Client: The target is a helix-turn-helix transcriptional regulator from Actinomycetes.

Target sequence: MAIVVDLDVLLTRRGMSVGAFADAVGITPANVAVLKNGRAKAVRFTTLDAICRTLGCQPGDVLRWVPDGDGTETAGTGA

Starting antibody Fv: VH: QVQLVQSGAEVKKPGASVKVSCKAFGYTFTNYFMHWVRQAPGQGLEWVGWINADIGLTNYAQKFQGRVTMTRDTSISTAYMELSRLRSDDTAVYYCAREEFGSPVLDIWGQGTMVTVSS VL: DIQMTQSPSSVSASVGDRVTIACRASESVSKYLNWYQQRPGKAPQLLIYAATNLESGVPSRFSGSGSGTDFTLTINSLQPEDFATYYCQQDYKVGITFGGGTKLEIK

The predicted pose of the binder on its target:
């Protein structure tokens, strides 16, 4: 079971680059990449607040719990 | 009770600028993104851009980059859209529309502001 | 930008009829599609969000279906006040795009 960070969809909706998002939230582009890739071990509530204010969303739009075997990755070969 | 009230109709000459206002009532202005959407006479709806009313961040449709500026004044719950270097094909009704918080839909619309560009 | 194509561009129907309006996206928008009603001389009003959810106060004769690229707005038992133009709109990506509209004329 895992917590998934659904940041890519939210950024796509806003047309925001990683750099612009990182600046608006007050974190580094490297930290944004870690969040986007699902490698983050934690997120501070202050960071989550800034994310939600920047993107106009709820914490539940950013974070989603996924049961084992649900297949949260894109089916992602394109072929 | 929740409503958006826009400034009145404008008649402009080509090359001029116009600034349309949109005052929010009945809700916390800074909690919601504001969108601007235009409609030329007899035509469909065309998205212009959004502003995050809280932090002032903006994003504009590529067609309007360099000609549009969106601002807001949080002390009077008012959003603004300024369009410069007007041309006749900018003649349209300009709407402000609130994005529902937590759901990216336009749930409340202003009454529209007719901007006519004619020589 | 994602292109939204509506069909038909106009339709004439009688009170009590069932009317179906289609909207097709040039690429998948998942469920991120909304429907608006615009009566003559008025601002648009939200009818349906996230493809299938009725906005508060919208009559139950309106319904939405679809996901991905193909979406449908259905009006069951058409009423005289349903005379309007209907727009679909994607909010999946920036550059929110609307369909070209479907004008519904009631005879």
């Amino acid at each position: 079971m895992a917590i998934v960070v659904d940041l890519d969809v939210l950024l796509t909706r806003r047309g925001m680059s990683v750099g612009a998002f990182a600046d608006a939230v007050g974190i580094t582009p490297a930290n944004v990449a870690v969040l986007k890739n699902g490698r983050a071990k934690a997120v501070r509530f202050t960071t989550l607040d800034a994310i939600c204010r920047t993107l106009g969303c709820q914490p539940g739009d950013v974070l989603r719990w996924v049961p084992d075997g649900d297949g949260t990755e894109t089916a992602g070969t394109g072929a | 009770q929740v409503q958006l009230v826009q400034s009145g109709a404008e008649v402009k000459k080509p090359g001029a600028s116009v600034k349309v206002s949109c005052k929010a009532f009945g809700y916390t202005f800074t909690n919601y993104f504001m969108h601007w959407v235009r409609q030329a006479p007899g035509q469909g709806l065309e998205w212009v851009g959004w502003i995050n009313a809280d932090i002032g961040l903006t994003n504009y449709a590529q067609k309007f980059q360099g000609r549009v500026t969106m601002t807001r004044d949080t002390s009077i719950s008012t959003a603004y859209m300024e369009l410069s270097r007007l041309r006749s094909d900018d003649t349209a009704v300009y709407y402000c529309a609130r994005e529902e918080f937590g759901s990216p839909v336009l749930d409340i619309w202003g009454q529209g502001t007719m901007v006519t560009v004619s020589s | 930008d994602i292109q939204m194509t509506q069909s038909p561009s106009s339709v004439s129907a009688s009170v009590g009829d069932r009317v179906t309006i289609a909207c097709r996206a040039s690429e998948s928008v998942s469920k991120y599609l909304n429907w608006y009603q615009q009566r003559p001389g008025k601002a648009p009003q939200l009818l349906i969000y996230a493809a299938t959810n009725l906005e508060s106060g919208v009559p139950s004769r309106f319904s939405g279906s679809g996901s991905g690229t193909d979406f449908t707005l259905t009006i069951n038992s058409l009423q005289p006040e349903d005379f309007a133009t209907y727009y679909c709109q994607q909010d999946y990506k920036v550059g929110i795009t609307f369909g070209g509209g479907t004008k519904l004329e009631i005879k």

Consultant: The structures and binding effects discussed here are predictions, not measurements, and may be mistaken.

Client: Numbering each chain sequentially, with H: for heavy, L: for light and no prefix for the target, what does L:K93R do?

Consultant: It ranks about level with the start, which stays the running best. L:Lys93 in CDR-L3 rests against the target's Thr12, and arginine does likewise. Either long, positive side chain seems to serve.

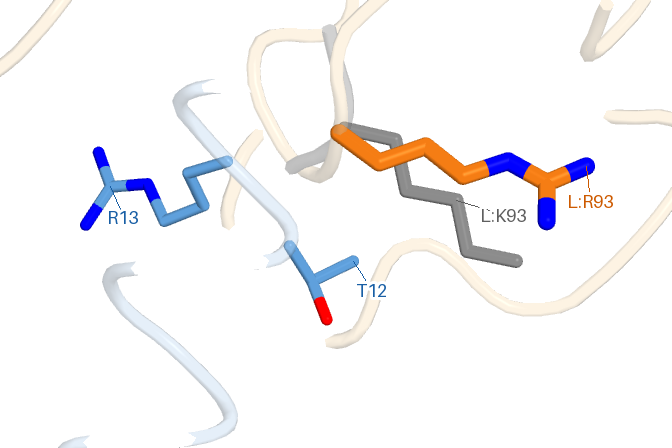
L:K93R near Thr12 and Arg13, with the old side chain gray, the new one orange and target residues blue. These views use one predicted model apiece and draw its polar contacts as dashes; the discussion ignores those that don't recur across predictions.

Client: What about H:N59Y?

Consultant: Predicted binding is essentially unchanged, so asparagine stays. H:Asn59 in CDR-H2 hydrogen-bonds to the backbone of Arg14, whereas tyrosine lies against Gly15. The new packing may offset the lost bond.

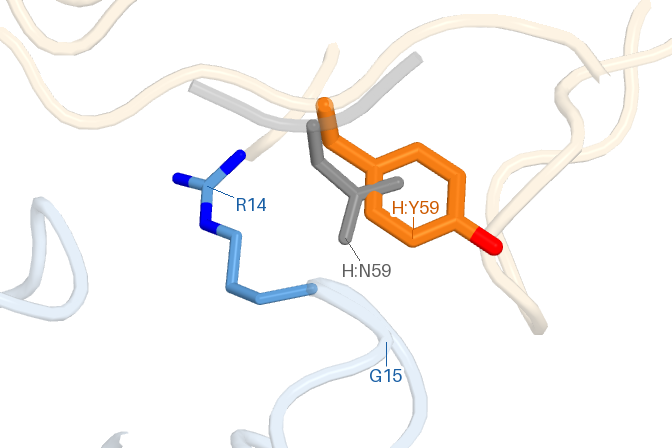
H:N59Y with the target's Arg14 and Gly15.

Client: And L:D91N?

Consultant: The predicted effect is neutral, and the substitution is not kept. L:Asp91 in CDR-L3 only grazes Arg13, as does asparagine. With so marginal a contact, the negative charge apparently matters little in this design.

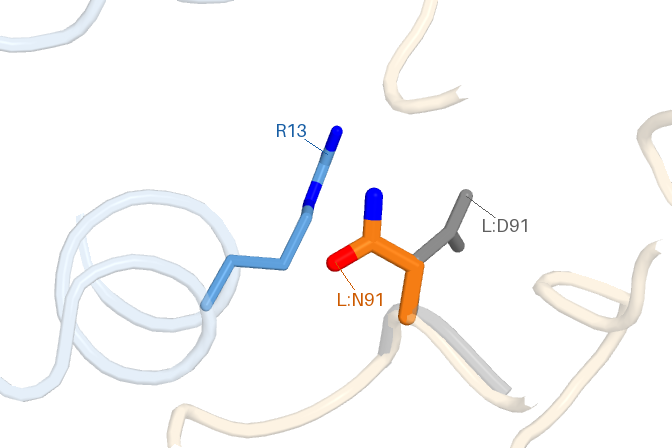
L:D91N beside the target's Arg13.

Client: How does H:F33D fare?

Consultant: It ranks far lower and is dropped. H:Phe33 in CDR-H1 sits against Arg14, Leu55 and Gly56, while the mutant cannot be placed reliably on the target. Aspartate probably removes a broad packing surface and puts a charge where shedding water is costly.

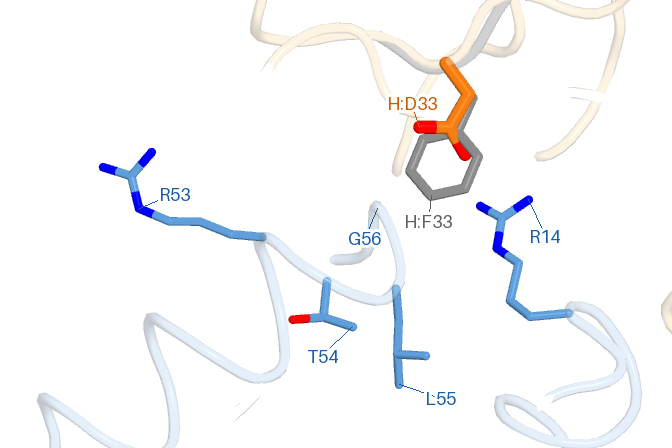
H:F33D laid onto the earlier design's pose, with Arg14, Arg53, Thr54, Leu55 and Gly56.

Client: What happens with H:N52D?

Consultant: Predicted binding is much weaker, so the start remains the running best. H:Asn52 in CDR-H2 hydrogen-bonds to the backbone of Arg53 and Thr54; with aspartate, no dependable binding arrangement emerges. Although similar in shape, aspartate lacks the amide's hydrogen-bond donor, which backbone carbonyls there may require.

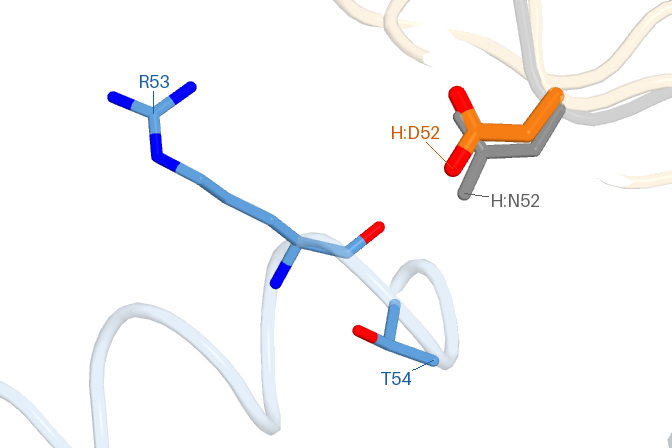
H:N52D overlaid on the earlier design's pose, with Arg53 and Thr54.

Client: And H:L57I?

Consultant: The ranking hardly moves, and leucine is retained. H:Leu57 in CDR-H2 contacts Met16 in a target loop, and isoleucine preserves that contact. The flexible, nonpolar methionine plausibly accommodates either shape.

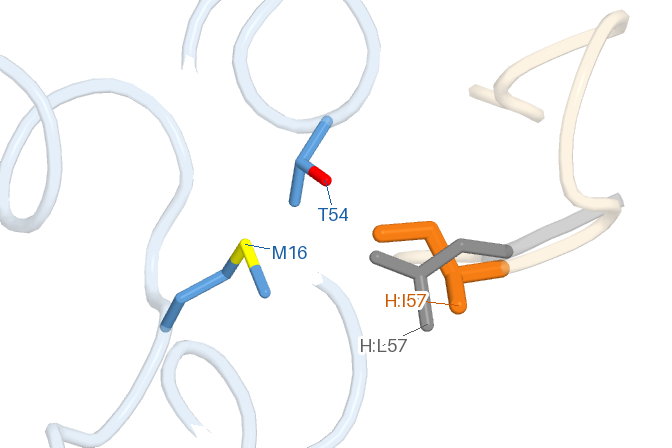
H:L57I with the target's Met16 and Thr54.

Client: What does L:I96W do?

Consultant: This mutant ranks higher and becomes the running best. L:Ile96 in CDR-L3 has no consistent contact with the target, whereas tryptophan just reaches Arg13 and Arg14. Elsewhere, H:Asn59 gains a hydrogen bond to the Gly15 backbone. The large ring may fill spare room and settle this target segment against both chains, though its direct contact is light.

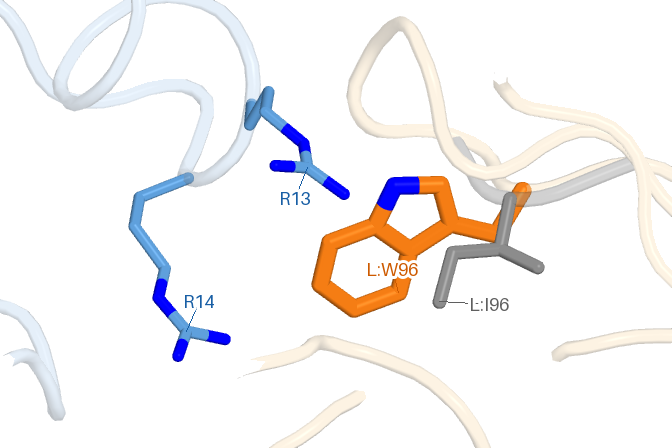
L:I96W with the target's Arg13 and Arg14.

Client: On that background, what about H:E99R?

Consultant: The predicted effect is strongly negative, so glutamate stays. H:Glu99 in CDR-H3 forms a salt bridge with Arg14, and the mutant yields no trustworthy model of the complex. Reversing the charge likely turns attraction into repulsion, and the extra bulk may crowd the site.

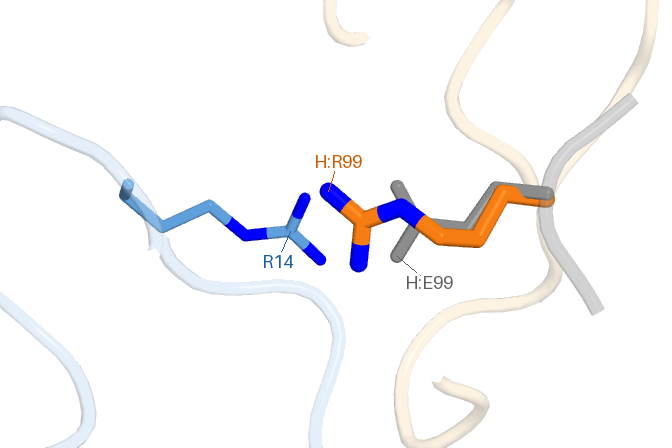
H:E99R placed on the earlier design's pose, with Arg14.

Client: How about H:F33Q?

Consultant: It ranks far below the running best and is set aside. Phenylalanine's contacts with Arg14, Leu55 and Gly56 give way to an uncertain placement of the antibody. Glutamine is uncharged, so aspartate's charge cannot be the whole problem at this position. Loss of the nonpolar ring is the likelier shared cause.

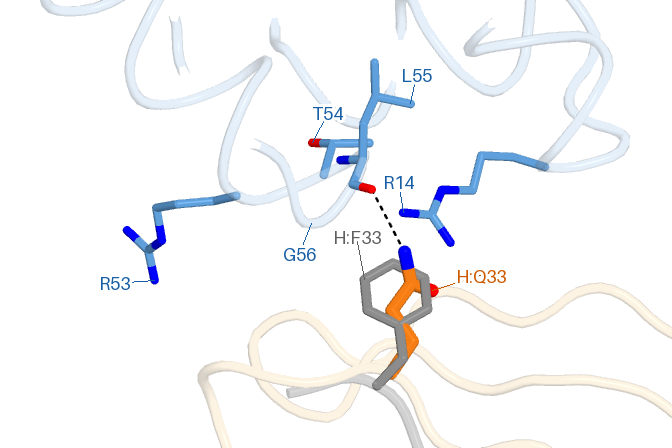
H:F33Q with the target's Arg14, Arg53, Thr54, Leu55 and Gly56.

Client: And H:F33D, now with L:Trp96 present?

Consultant: Predicted binding is again much weaker, and H:Phe33 stays. Without the ring against Arg14, Leu55 and Gly56, the complex still has no reliable geometry. The tryptophan does not appear to compensate.

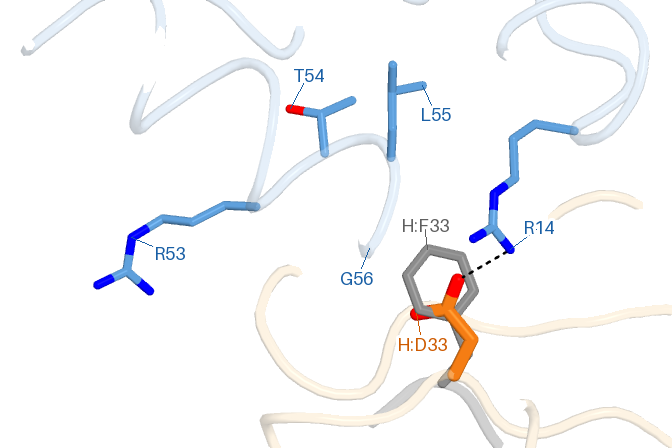
H:F33D with the target's Arg14, Arg53, Thr54, Leu55 and Gly56.

Client: What comes of H:E99D?

Consultant: It ranks about the same and is not carried forward. The shorter aspartate keeps the salt bridge to Arg14. H:Trp50 gains a hydrogen bond to the Arg14 backbone, H:Phe101 meets Cys57, and H:Gly102 bonds backbone to backbone with Gly56, while L:Val94 loses its packing against Arg14. Set beside H:E99R, this suggests that negative charge matters more here than exact length.

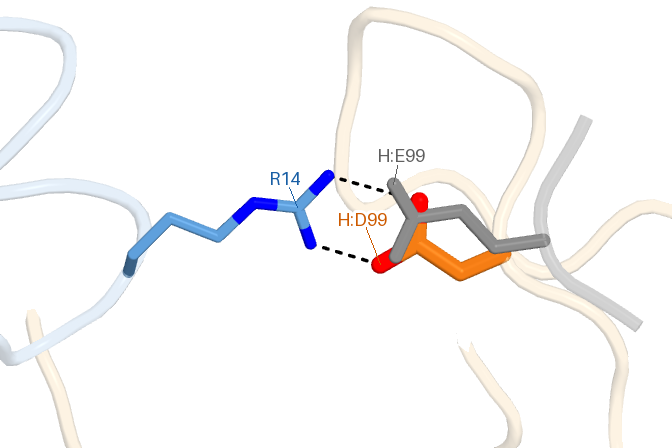
H:E99D beside the target's Arg14.

Client: What about H:D107A?

Consultant: Predicted binding is stronger, and the substitution joins L:I96W in the running best. Neither H:Asp107 in CDR-H3 nor the alanine makes lasting contact with the target, although L:Tyr32 in CDR-L1 now touches Val9. Removing the charge might alter how the loop sits, but the contacts do not establish a cause.

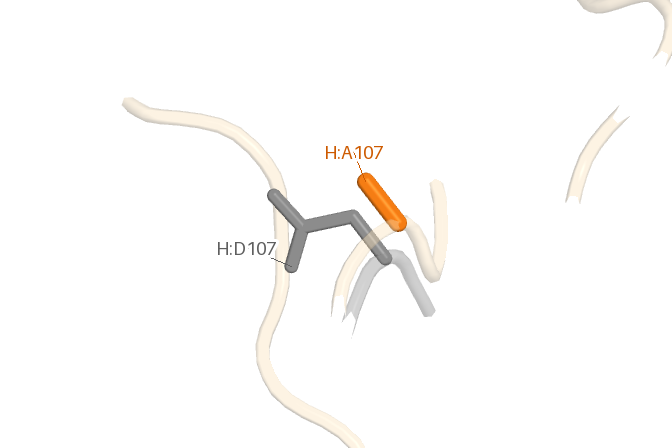
H:D107A, with no target residue close enough to draw.

Client: And L:G95P?

Consultant: The predicted effect is positive, so proline is carried forward too. This CDR-L3 position has no stable target contact before or after. H:Trp50 gains a hydrogen bond to the Arg14 backbone and packing against Met16, while H:Phe101 loses contact with Gln58 and L:Val94 loses its backbone bond to Thr12. Proline restricts a backbone that glycine leaves flexible, so it may hold the loop in a useful shape. The mixed contact changes alone do not explain the gain.

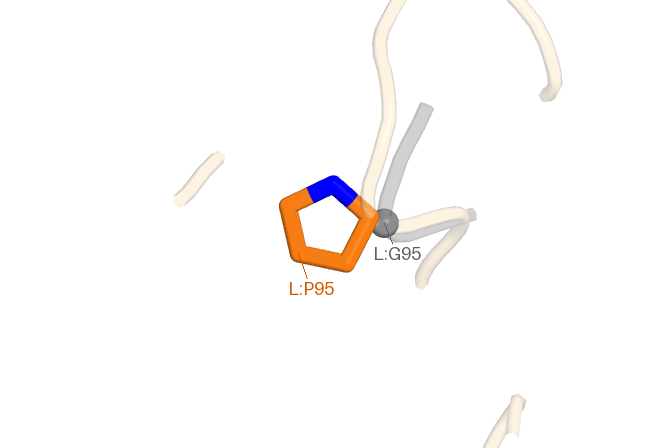
L:G95P, with no target residue within drawing range.

Client: How does H:E100K compare?

Consultant: It ranks alongside the running best, which is unchanged. Neither H:Glu100 in CDR-H3 nor lysine engages the target steadily. That probably explains why charge reversal is tolerated here, unlike at neighboring H:Glu99.

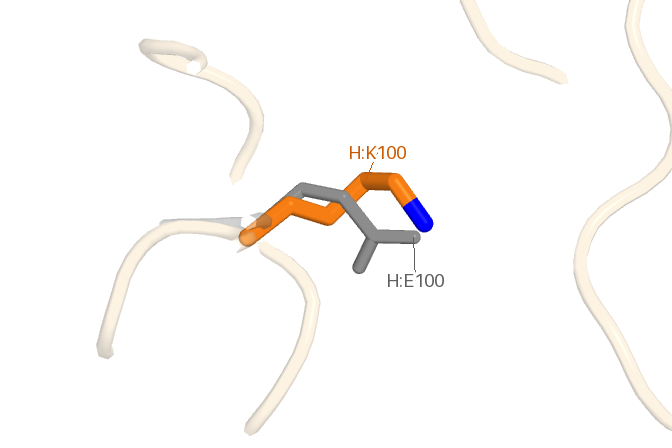
H:E100K, with no target residue near enough to show.

Client: What about H:E100K + H:P104F + H:L106I?

Consultant: Together they rank higher, and all three CDR-H3 substitutions are kept. H:Pro104 contacts only Arg13, whereas phenylalanine spreads across Leu10, Arg13 and Arg14 on a target helix. Heavy-chain positions 100 and 106 still lack persistent target contacts. Elsewhere, H:Phe33 reaches Thr54, H:Val105 meets Ala79, and L:Val94 regains its backbone bond to Thr12.

An aromatic ring suits leucine and the long arginine side chains, making H:Phe104 a plausible contributor. However, only H:E100K is assessed alone, with a neutral result, so the gain belongs to the combination.

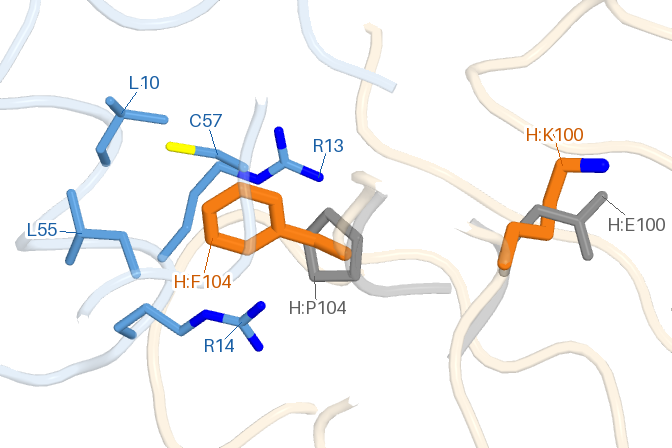
H:P104F and H:E100K with the target's Leu10, Arg13, Arg14, Leu55 and Cys57.

Client: Which design ranks highest overall?

Consultant: The one carrying L:G95P + L:I96W + H:E100K + H:P104F + H:L106I + H:D107A. Its predicted binding is far stronger than the start's, and its interface is modelled with confidence.

Its sequence: VH: QVQLVQSGAEVKKPGASVKVSCKAFGYTFTNYFMHWVRQAPGQGLEWVGWINADIGLTNYAQKFQGRVTMTRDTSISTAYMELSRLRSDDTAVYYCAREKFGSFVIAIWGQGTMVTVSS VL: DIQMTQSPSSVSASVGDRVTIACRASESVSKYLNWYQQRPGKAPQLLIYAATNLESGVPSRFSGSGSGTDFTLTINSLQPEDFATYYCQQDYKVPWTFGGGTKLEIK

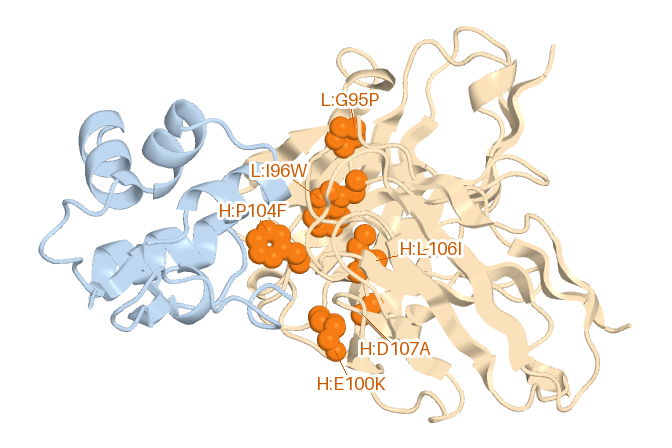
The whole final complex, with the target pale blue, the binder pale orange and side chains that differ from the start as orange spheres.

Client: What does this target want from a binder?

Consultant: The predictions favor surrounding Arg14 with an acid at H:99, either glutamate or aspartate, and with the aromatic rings of H:Phe33, H:Trp50 and H:Phe104. Next door, Arg13 meets L:Tyr32 and, in the final model, forms a salt bridge with L:Asp91 and a hydrogen bond through its backbone with L:Trp96. Around Arg53 and Thr54, H:Asn52 supplies an amide for the target backbone, H:Asp54 a salt bridge and H:Ile55 nonpolar packing. Away from direct contact, L:Pro95 and H:Ala107 are favored.

There is latitude for leucine or isoleucine at H:57, asparagine or tyrosine at H:59, and lysine or arginine at L:93. The predictions argue against replacing the H:Phe33 ring with an acid or amide, turning H:Asn52 into aspartate, or facing Arg14 with another arginine at H:99.